# Side-chain changes in a nanobody against a CYTH domain-containing protein

The target was a CYTH domain-containing protein from the Terrabacteria group: MSNAIEIEAKALVRKEDYEKLAALFPKGKKISQTNYYIDSESRDLAQEGIALRVREKEGAYEMTLKTPLSEGLLEKNCPIDPEDFQSLLKKGLFPKNDIARFLTMLDFDVDTLRILTSLSTDRIDVPYEGGLLSLDKNEYSSQTDYEIEFEYNNLEGAQKLLRGLLQKEGIPCELSTSTKGGRAMKAIGK

The starting binder was a 121-residue nanobody: QLQLVESGGGLVQAGGSMRLSCAASGTISGNFLGWHRQAPGKQRELVARISGSSTHYDDSVKGRFTISRDNTKNTVYLQMNSLKVEDTAVYYCAAVEIRLVGGSAEPKKYWGQGTQVTVSS

Predicted starting complex, target first:
Amino acid sequence: MSNAIEIEAKALVRKEDYEKLAALFPKGKKISQTNYYIDSESRDLAQEGIALRVREKEGAYEMTLKTPLSEGLLEKNCPIDPEDFQSLLKKGLFPKNDIARFLTMLDFDVDTLRILTSLSTDRIDVPYEGGLLSLDKNEYSSQTDYEIEFEYNNLEGAQKLLRGLLQKEGIPCELSTSTKGGRAMKAIGK
Amino acid sequence: QLQLVESGGGLVQAGGSMRLSCAASGTISGNFLGWHRQAPGKQRELVARISGSSTHYDDSVKGRFTISRDNTKNTVYLQMNSLKVEDTAVYYCAAVEIRLVGGSAEPKKYWGQGTQVTVSS
């Protein structure tokens, strides 16, 4: 399994501004995805800064673990089949994969891990200025937010080009460091 | 290679207290650290884990045992209070180092040699 490094700038925007941007790109590629966020009831992973999810996209499931416990942010990605996902969702049976082995080595009890919430995204992907612009409508816990992401080959360029687009369209720009998982998990509380 | 050396075990009366220490040969600040124990004829089991300032305890020791660490001395501790005969075991210090191998995060677990704790009634 390979890991990818993505360099991107992000901004949360109002619904009206999202709709304006979407109208600029009527030929954008539309994608639906759902993130399922996993932790124990006592938030054992979050207490250590570890994030765990399964993403469903185009019929495929991928489990991702993100940890800041080493030098920088590390990701582990594992594909999981639909049967393993259903077992986790319905029965709380964690897949026996490299992520399970990693967590067990760190003395986490994977048998306590459950899907706690989800966040669904309707995404419009647009090639833009040599990068990839993503216009996201996110739904979670009876809330909706709208997010613009711009993936580019360097951070300074990503930020500059995203700010430029938003300024050109008269959209207030405040770049965001929040994550979809952080917002979804915060919305369900303890 | 990270080396772990436990100390502080011995014989203690039920109801008593004991403190175990685990000295590491190198930096532990970025590691998951834990104490495990193995009673005669039984499998090794997690007793307590610490990472950053977050702690986790087995239910059998919760409220009686406290794990802590001193990163400047590269030492992890287990304070054991209200000891019971059932706590009799060899206690092992463990550390998990996360290393990059070919761009992938891989854990490596290190164990100490163990220190005997015997609780007499």

The site on the target combined a hydrophobic patch (Leu69, Leu74, Phe102, Met105, Leu106 and Phe108) with acidic Glu48 and Asp107 and a strand carrying Glu75 and Lys76. Numbering runs sequentially along each chain, without an antibody scheme.

None of these binders was made or assayed; all structures and outcomes were computed. Each step mutated the parent sequence, meaning the best design up to that point.

## Step 1: I98V and P107V

In the binder's CDR3 loop, Ile98 rested on target Leu69 and Phe102, and Pro107 on target Phe102 and Met105. What the two valines produced was weaker predicted binding, so the parent sequence stayed. The variant could not be placed reliably. Shortening Ile98 may have loosened the packing, but either mutation could have been responsible.

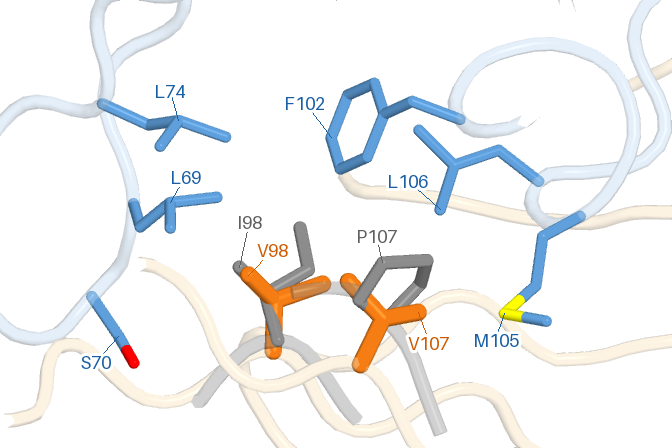
I98V and P107V near target Leu69, Phe102 and Met105, with old side chains gray, new ones orange and target residues blue. Here and below, any dashes link polar atoms that lie close in one sampled model; the discussion ignores those that don't recur across predictions.

## Step 2: G103A

Gly103 in CDR3 only grazed target Asn3. With alanine introduced, binding was predicted to stay about the same, and the mutation was not kept. Alanine made the same marginal contact, so its methyl group probably had little to engage.

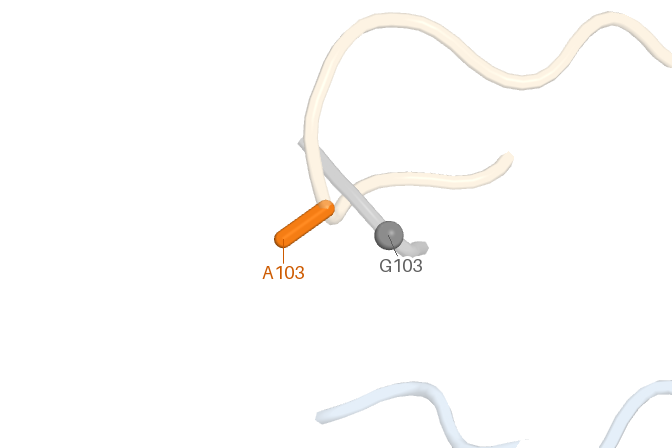
G103A, with no target residue close enough to be drawn.

## Step 3: G30M and R49N

Gly30 in CDR1 brushed target Leu69. Arg49 in CDR2 formed a salt bridge with target Glu48, hydrogen-bonded to the backbone of target Asp107 and lay against target Phe108. The double variant lost a great deal of predicted affinity and was dropped. No dependable pose emerged. Removing a positive charge between two acids was a plausible cause, although the added methionine could also have interfered.

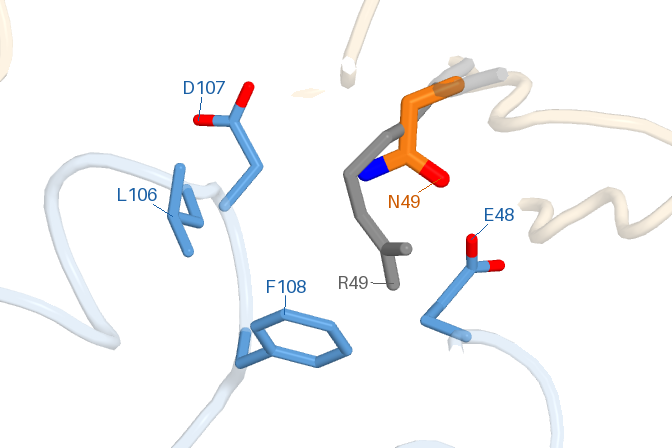
R49N beside target Glu48, Asp107 and Phe108.

## Step 4: R49H and S51N

Both CDR2 residues engaged target Glu48, Arg49 by its salt bridge and Ser51 by a hydrogen bond. In the prediction, the pair seemed to hurt binding, and the parent sequence stood. The binding geometry was uncertain, but histidine, shorter and mostly uncharged, would probably replace arginine poorly here.

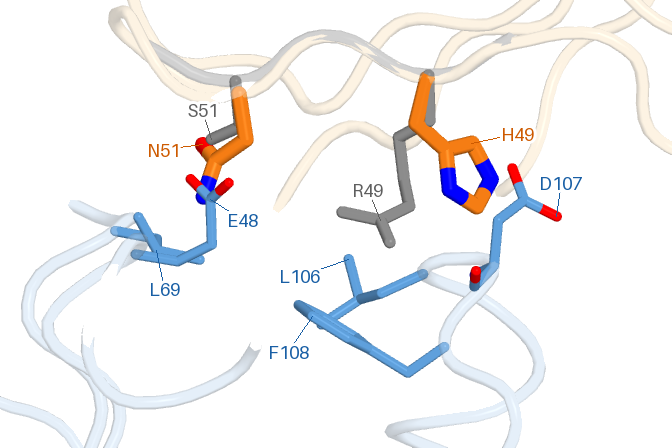
R49H and S51N, overlaid on the parent's pose, near target Glu48, Asp107 and Phe108.

## Step 5: F32R

Phe32 in CDR1 lay against target Glu48, Leu69, Leu106 and Phe108. Compared with the parent sequence, F32R ranked higher for predicted binding and was carried forward.

Arg32 formed a salt bridge with target Glu48 and still touched target Leu106, which binder Ile98 now also reached. The binder lost hydrogen bonds from His36 to target Asp107 and from Ser51 and Ser54 to target Glu48. Arginine probably outweighed these losses because its charged tip suited the acid while its aliphatic stem preserved some packing.

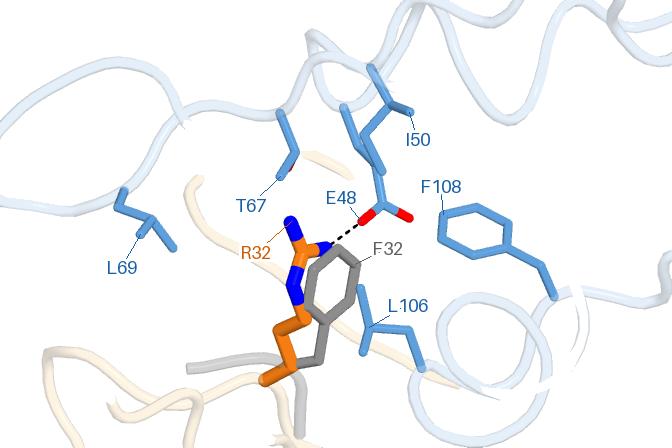
F32R among target Glu48, Leu69, Leu106 and Phe108.

## Step 6: R99F and L100E

In CDR3, Arg99 had no stable target contact, and Leu100 now only skimmed target Leu74. What these mutations produced was essentially unaltered predicted binding, so the parent sequence was retained.

Phe99 found no partner, while Glu100 settled against target Leu74. Binder Ser104 and Glu106 gained polar contacts with target Lys76, and binder Ala105 met target Phe102. The added contacts did not explain the unchanged ranking.

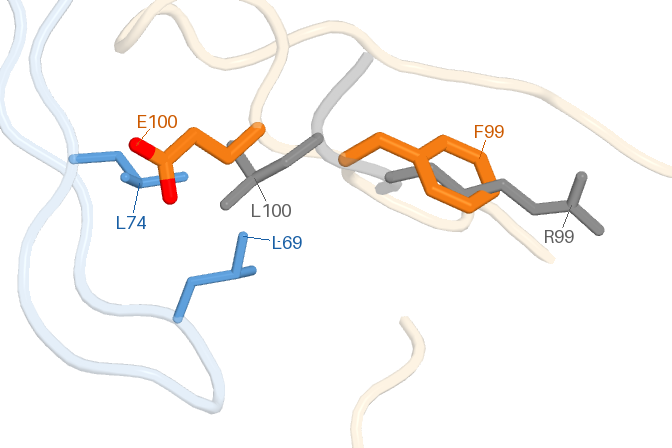
R99F and L100E near target Leu69 and Leu74.

## Step 7: L100E and P107A

Binder Leu100 lightly touched target Leu74, and Pro107 sat on target Phe102 and Met105. With both mutations introduced, binding was predicted to improve, and this variant became the parent sequence.

Glu100 leaned on target Leu74, and Ala107 kept proline's partners. Binder Ala105 gained a backbone-to-backbone hydrogen bond with target Glu75. Binder His36 and Val96 engaged target Asp107 and Leu106 respectively, while Ile98 left target Leu69. Removing the rigid proline may have let the loop settle against the target strand, although neither mutation was tried alone.

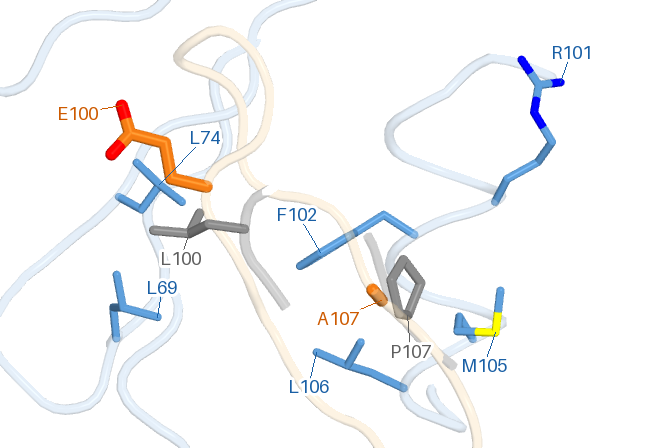
L100E and P107A near target Leu74, Phe102 and Met105.

## Step 8: R32A

Binder Arg32 paired with target Glu48 and touched target Leu106. The R32A variant lost predicted affinity and was set aside. Ala32 made no lasting contact, and binder Arg49 stopped packing against target Asp107. Alanine apparently offered neither the reach nor the charge this position rewarded.

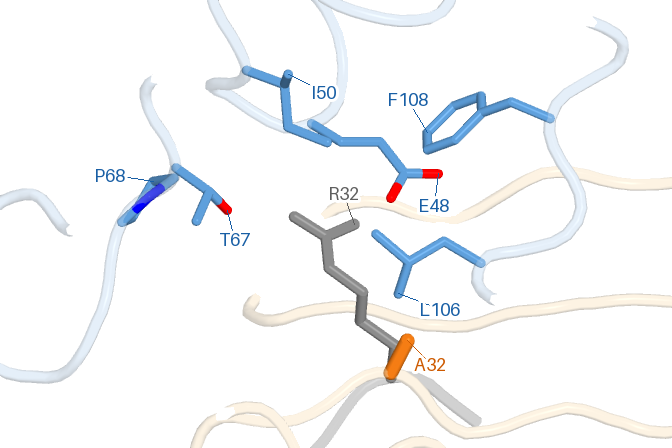
R32A near target Glu48, Leu106 and Phe108.

## Step 9: S54A and A105D

Ser54 in CDR2 hardly reached target Gln47 and Glu48. Ala105 in CDR3 nestled against target Leu74 and Phe102, its backbone hydrogen-bonded to target Glu75 and Lys76. The pair seemed to hurt modelled binding and was not kept.

Ala54 remained peripheral. Asp105 gained a salt bridge with target Lys76 but lost target Phe102 and Glu75. Binder Glu106 lost its own bridge to that lysine, and Val96 left target Leu106. The aspartate may simply have traded one ion pair for another at a cost in packing.

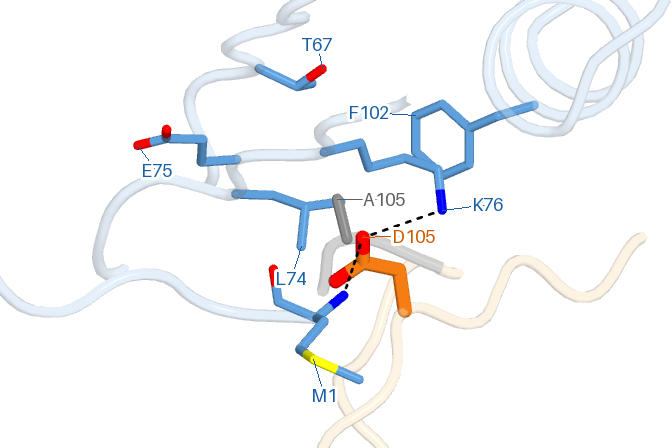
A105D among target Leu74, Glu75, Lys76 and Phe102.

## Step 10: R49K and R99S

Binder Arg49 contacted target Glu48, Asp107 and Phe108, whereas Arg99 just brushed target Leu74. Against the parent sequence, the variant ranked higher for predicted binding, and both mutations were carried forward.

Lys49 gave up target Phe108 but kept the salt bridge and hydrogen-bonded to the backbones of both target Leu106 and Asp107. Ser99 only grazed target Leu69 and Leu74. Lysine's compact ammonium group may have fitted the backbone carbonyls better, though a contribution from Ser99 could not be excluded.

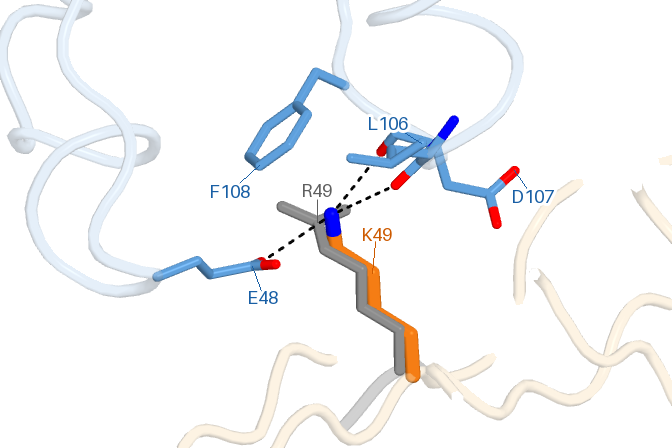
R49K beside target Glu48, Leu106 and Asp107.

## Step 11: K49R and S104D

Binder Lys49 linked target Glu48, Leu106 and Asp107, while Ser104 in CDR3 lay at the fringe of target Glu75 and Lys76. What the two mutations produced was weaker predicted binding, leaving the parent sequence in place.

Arg49 recovered target Phe108 but lost the bond to target Leu106. Asp104 formed a salt bridge with target Lys76 as binder Glu106 lost its own, and binder Arg32 packed less against target Glu48. This fitted a preference for Lys49, competition for the target lysine, or both.

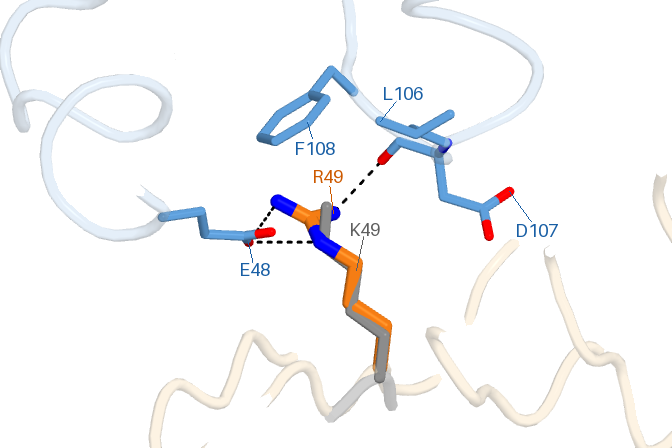
K49R beside target Glu48, Leu106, Asp107 and Phe108.

## Step 12: E106W and K109Y

In CDR3, Glu106 paired with target Lys76. Lys109 paired with target Asp107 and lay along target Met105, hydrogen-bonding to its backbone. With both aromatics introduced, binding was predicted to weaken sharply, and they were discarded. No reliable pose was found, but removing both salt bridges was a likely cause.

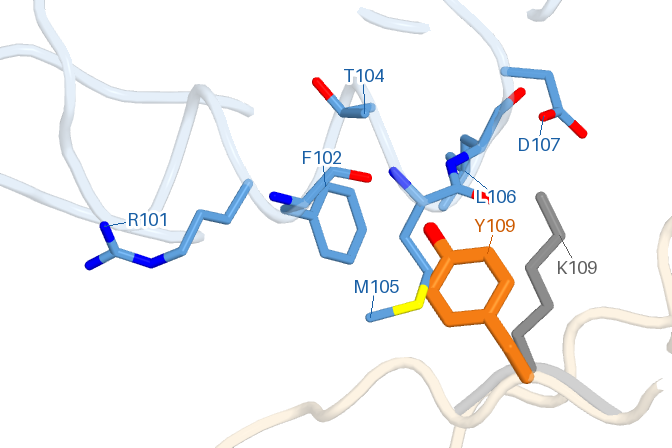
K109Y, overlaid on the parent's pose, near target Met105 and Asp107.

## Step 13: A105N and A107F

Binder Ala105 held the target strand from Leu74 to Lys76, Ala107 touched target Met105, and both met target Phe102. This variant lost much of its predicted affinity and was dropped.

Phe107 reached target Leu74 as well as alanine's partners, but Asn105 lost the backbone hydrogen bonds and scarcely touched the target. Binder Glu100 and Glu106 lost their contacts too. The extra bulk probably pushed CDR3 off the strand.

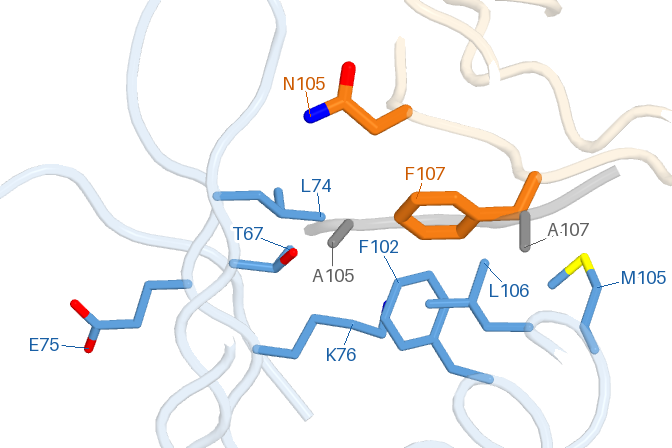
A105N and A107F near target Leu74, Lys76, Phe102 and Met105.

## Step 14: G103Q and A105T

Binder Gly103 brushed target Glu75, and Ala105 sat against the target's strand and Phe102. The pair appeared to hurt computed binding, so the parent sequence stood.

Both new residues hydrogen-bonded to target Asn3. Thr105 kept alanine's packing partners but lost the backbone bond with target Glu75, and binder Val96 and Glu106 lost their contacts. A branched side chain may have fitted poorly so close to the strand, though Gln103 could have shared the blame.

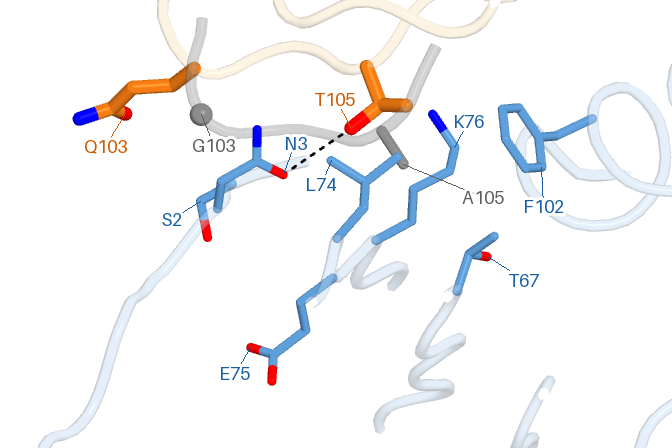
G103Q and A105T near target Asn3, Glu75, Lys76 and Phe102.

## Step 15: K109D

Binder Lys109 engaged target Met105 and Asp107. Set against the parent sequence, K109D ranked far lower for predicted binding and was rejected. The variant had no trustworthy pose. Aspartate's side chain could not donate lysine's hydrogen bond and would probably repel target Asp107.

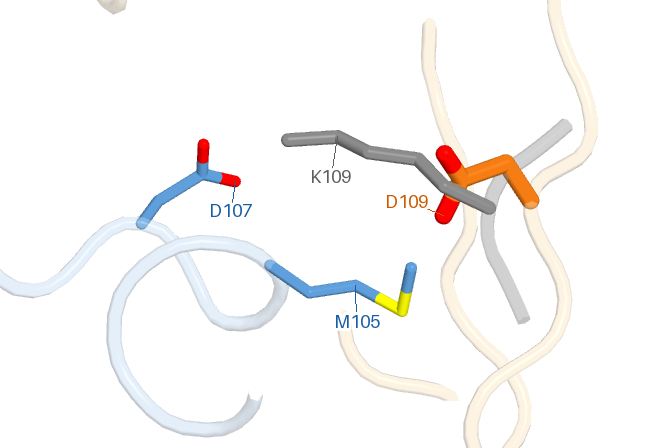
K109D beside target Met105 and Asp107.

## Step 16: E100R

Binder Glu100 rested on target Leu74. What this charge reversal produced was much the same predicted binding, so Glu100 stayed. Arg100 touched the same leucine, and binder Ser54 gained a hydrogen bond to the backbone of target Gln47. Position 100 probably used its side chain's hydrocarbon stem, with charge mattering little.

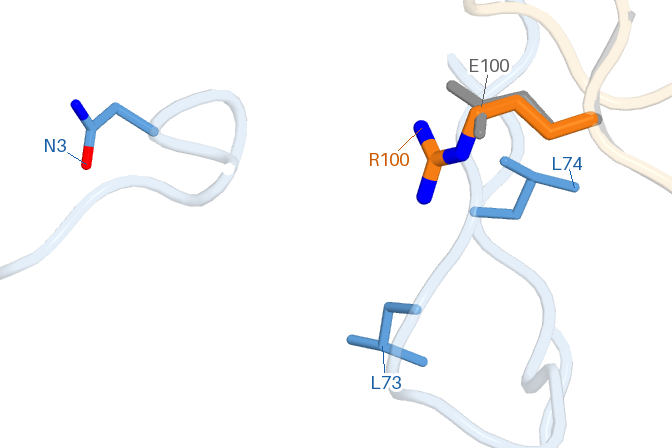
E100R near target Asn3, Leu73 and Leu74.

## The final design

The best design came from step 10, carried F32R, R49K, R99S, L100E and P107A, and ranked far above the start for predicted binding, with a confidently modelled interface.

Final sequence: QLQLVESGGGLVQAGGSMRLSCAASGTISGNRLGWHRQAPGKQRELVAKISGSSTHYDDSVKGRFTISRDNTKNTVYLQMNSLKVEDTAVYYCAAVEISEVGGSAEAKKYWGQGTQVTVSS

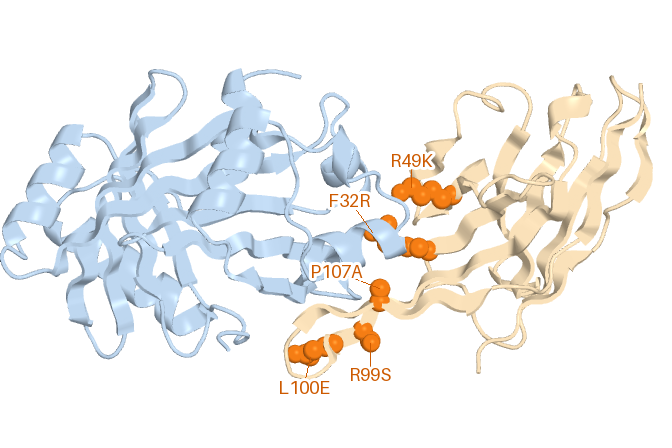
The final complex, with the target pale blue, the binder pale orange and side chains that differ from the start as orange spheres.

## What this target wants from a binder

The predictions favored long, positive side chains facing target Glu48 and Asp107: binder Arg32, Lys49 and Lys109. Single mutations supported positions 32 and 109, whereas the preference for lysine over arginine at 49 rested on paired changes.

Over the hydrophobic patch, the favored binder had aliphatic Val96 and Ile98 and small alanines at 105 and 107. These seemed to let CDR3 bond to the target strand while binder Glu106 paired with target Lys76. Binder position 100 accepted either charge, and 103 tolerated alanine.

The predictions argued against removing or reversing the positive charges at binder positions 32, 49 and 109 and, on paired evidence, against enlarging 105 or 107. New polar contacts did not appear to pay when they came at the expense of existing packing, backbone hydrogen bonds or salt bridges.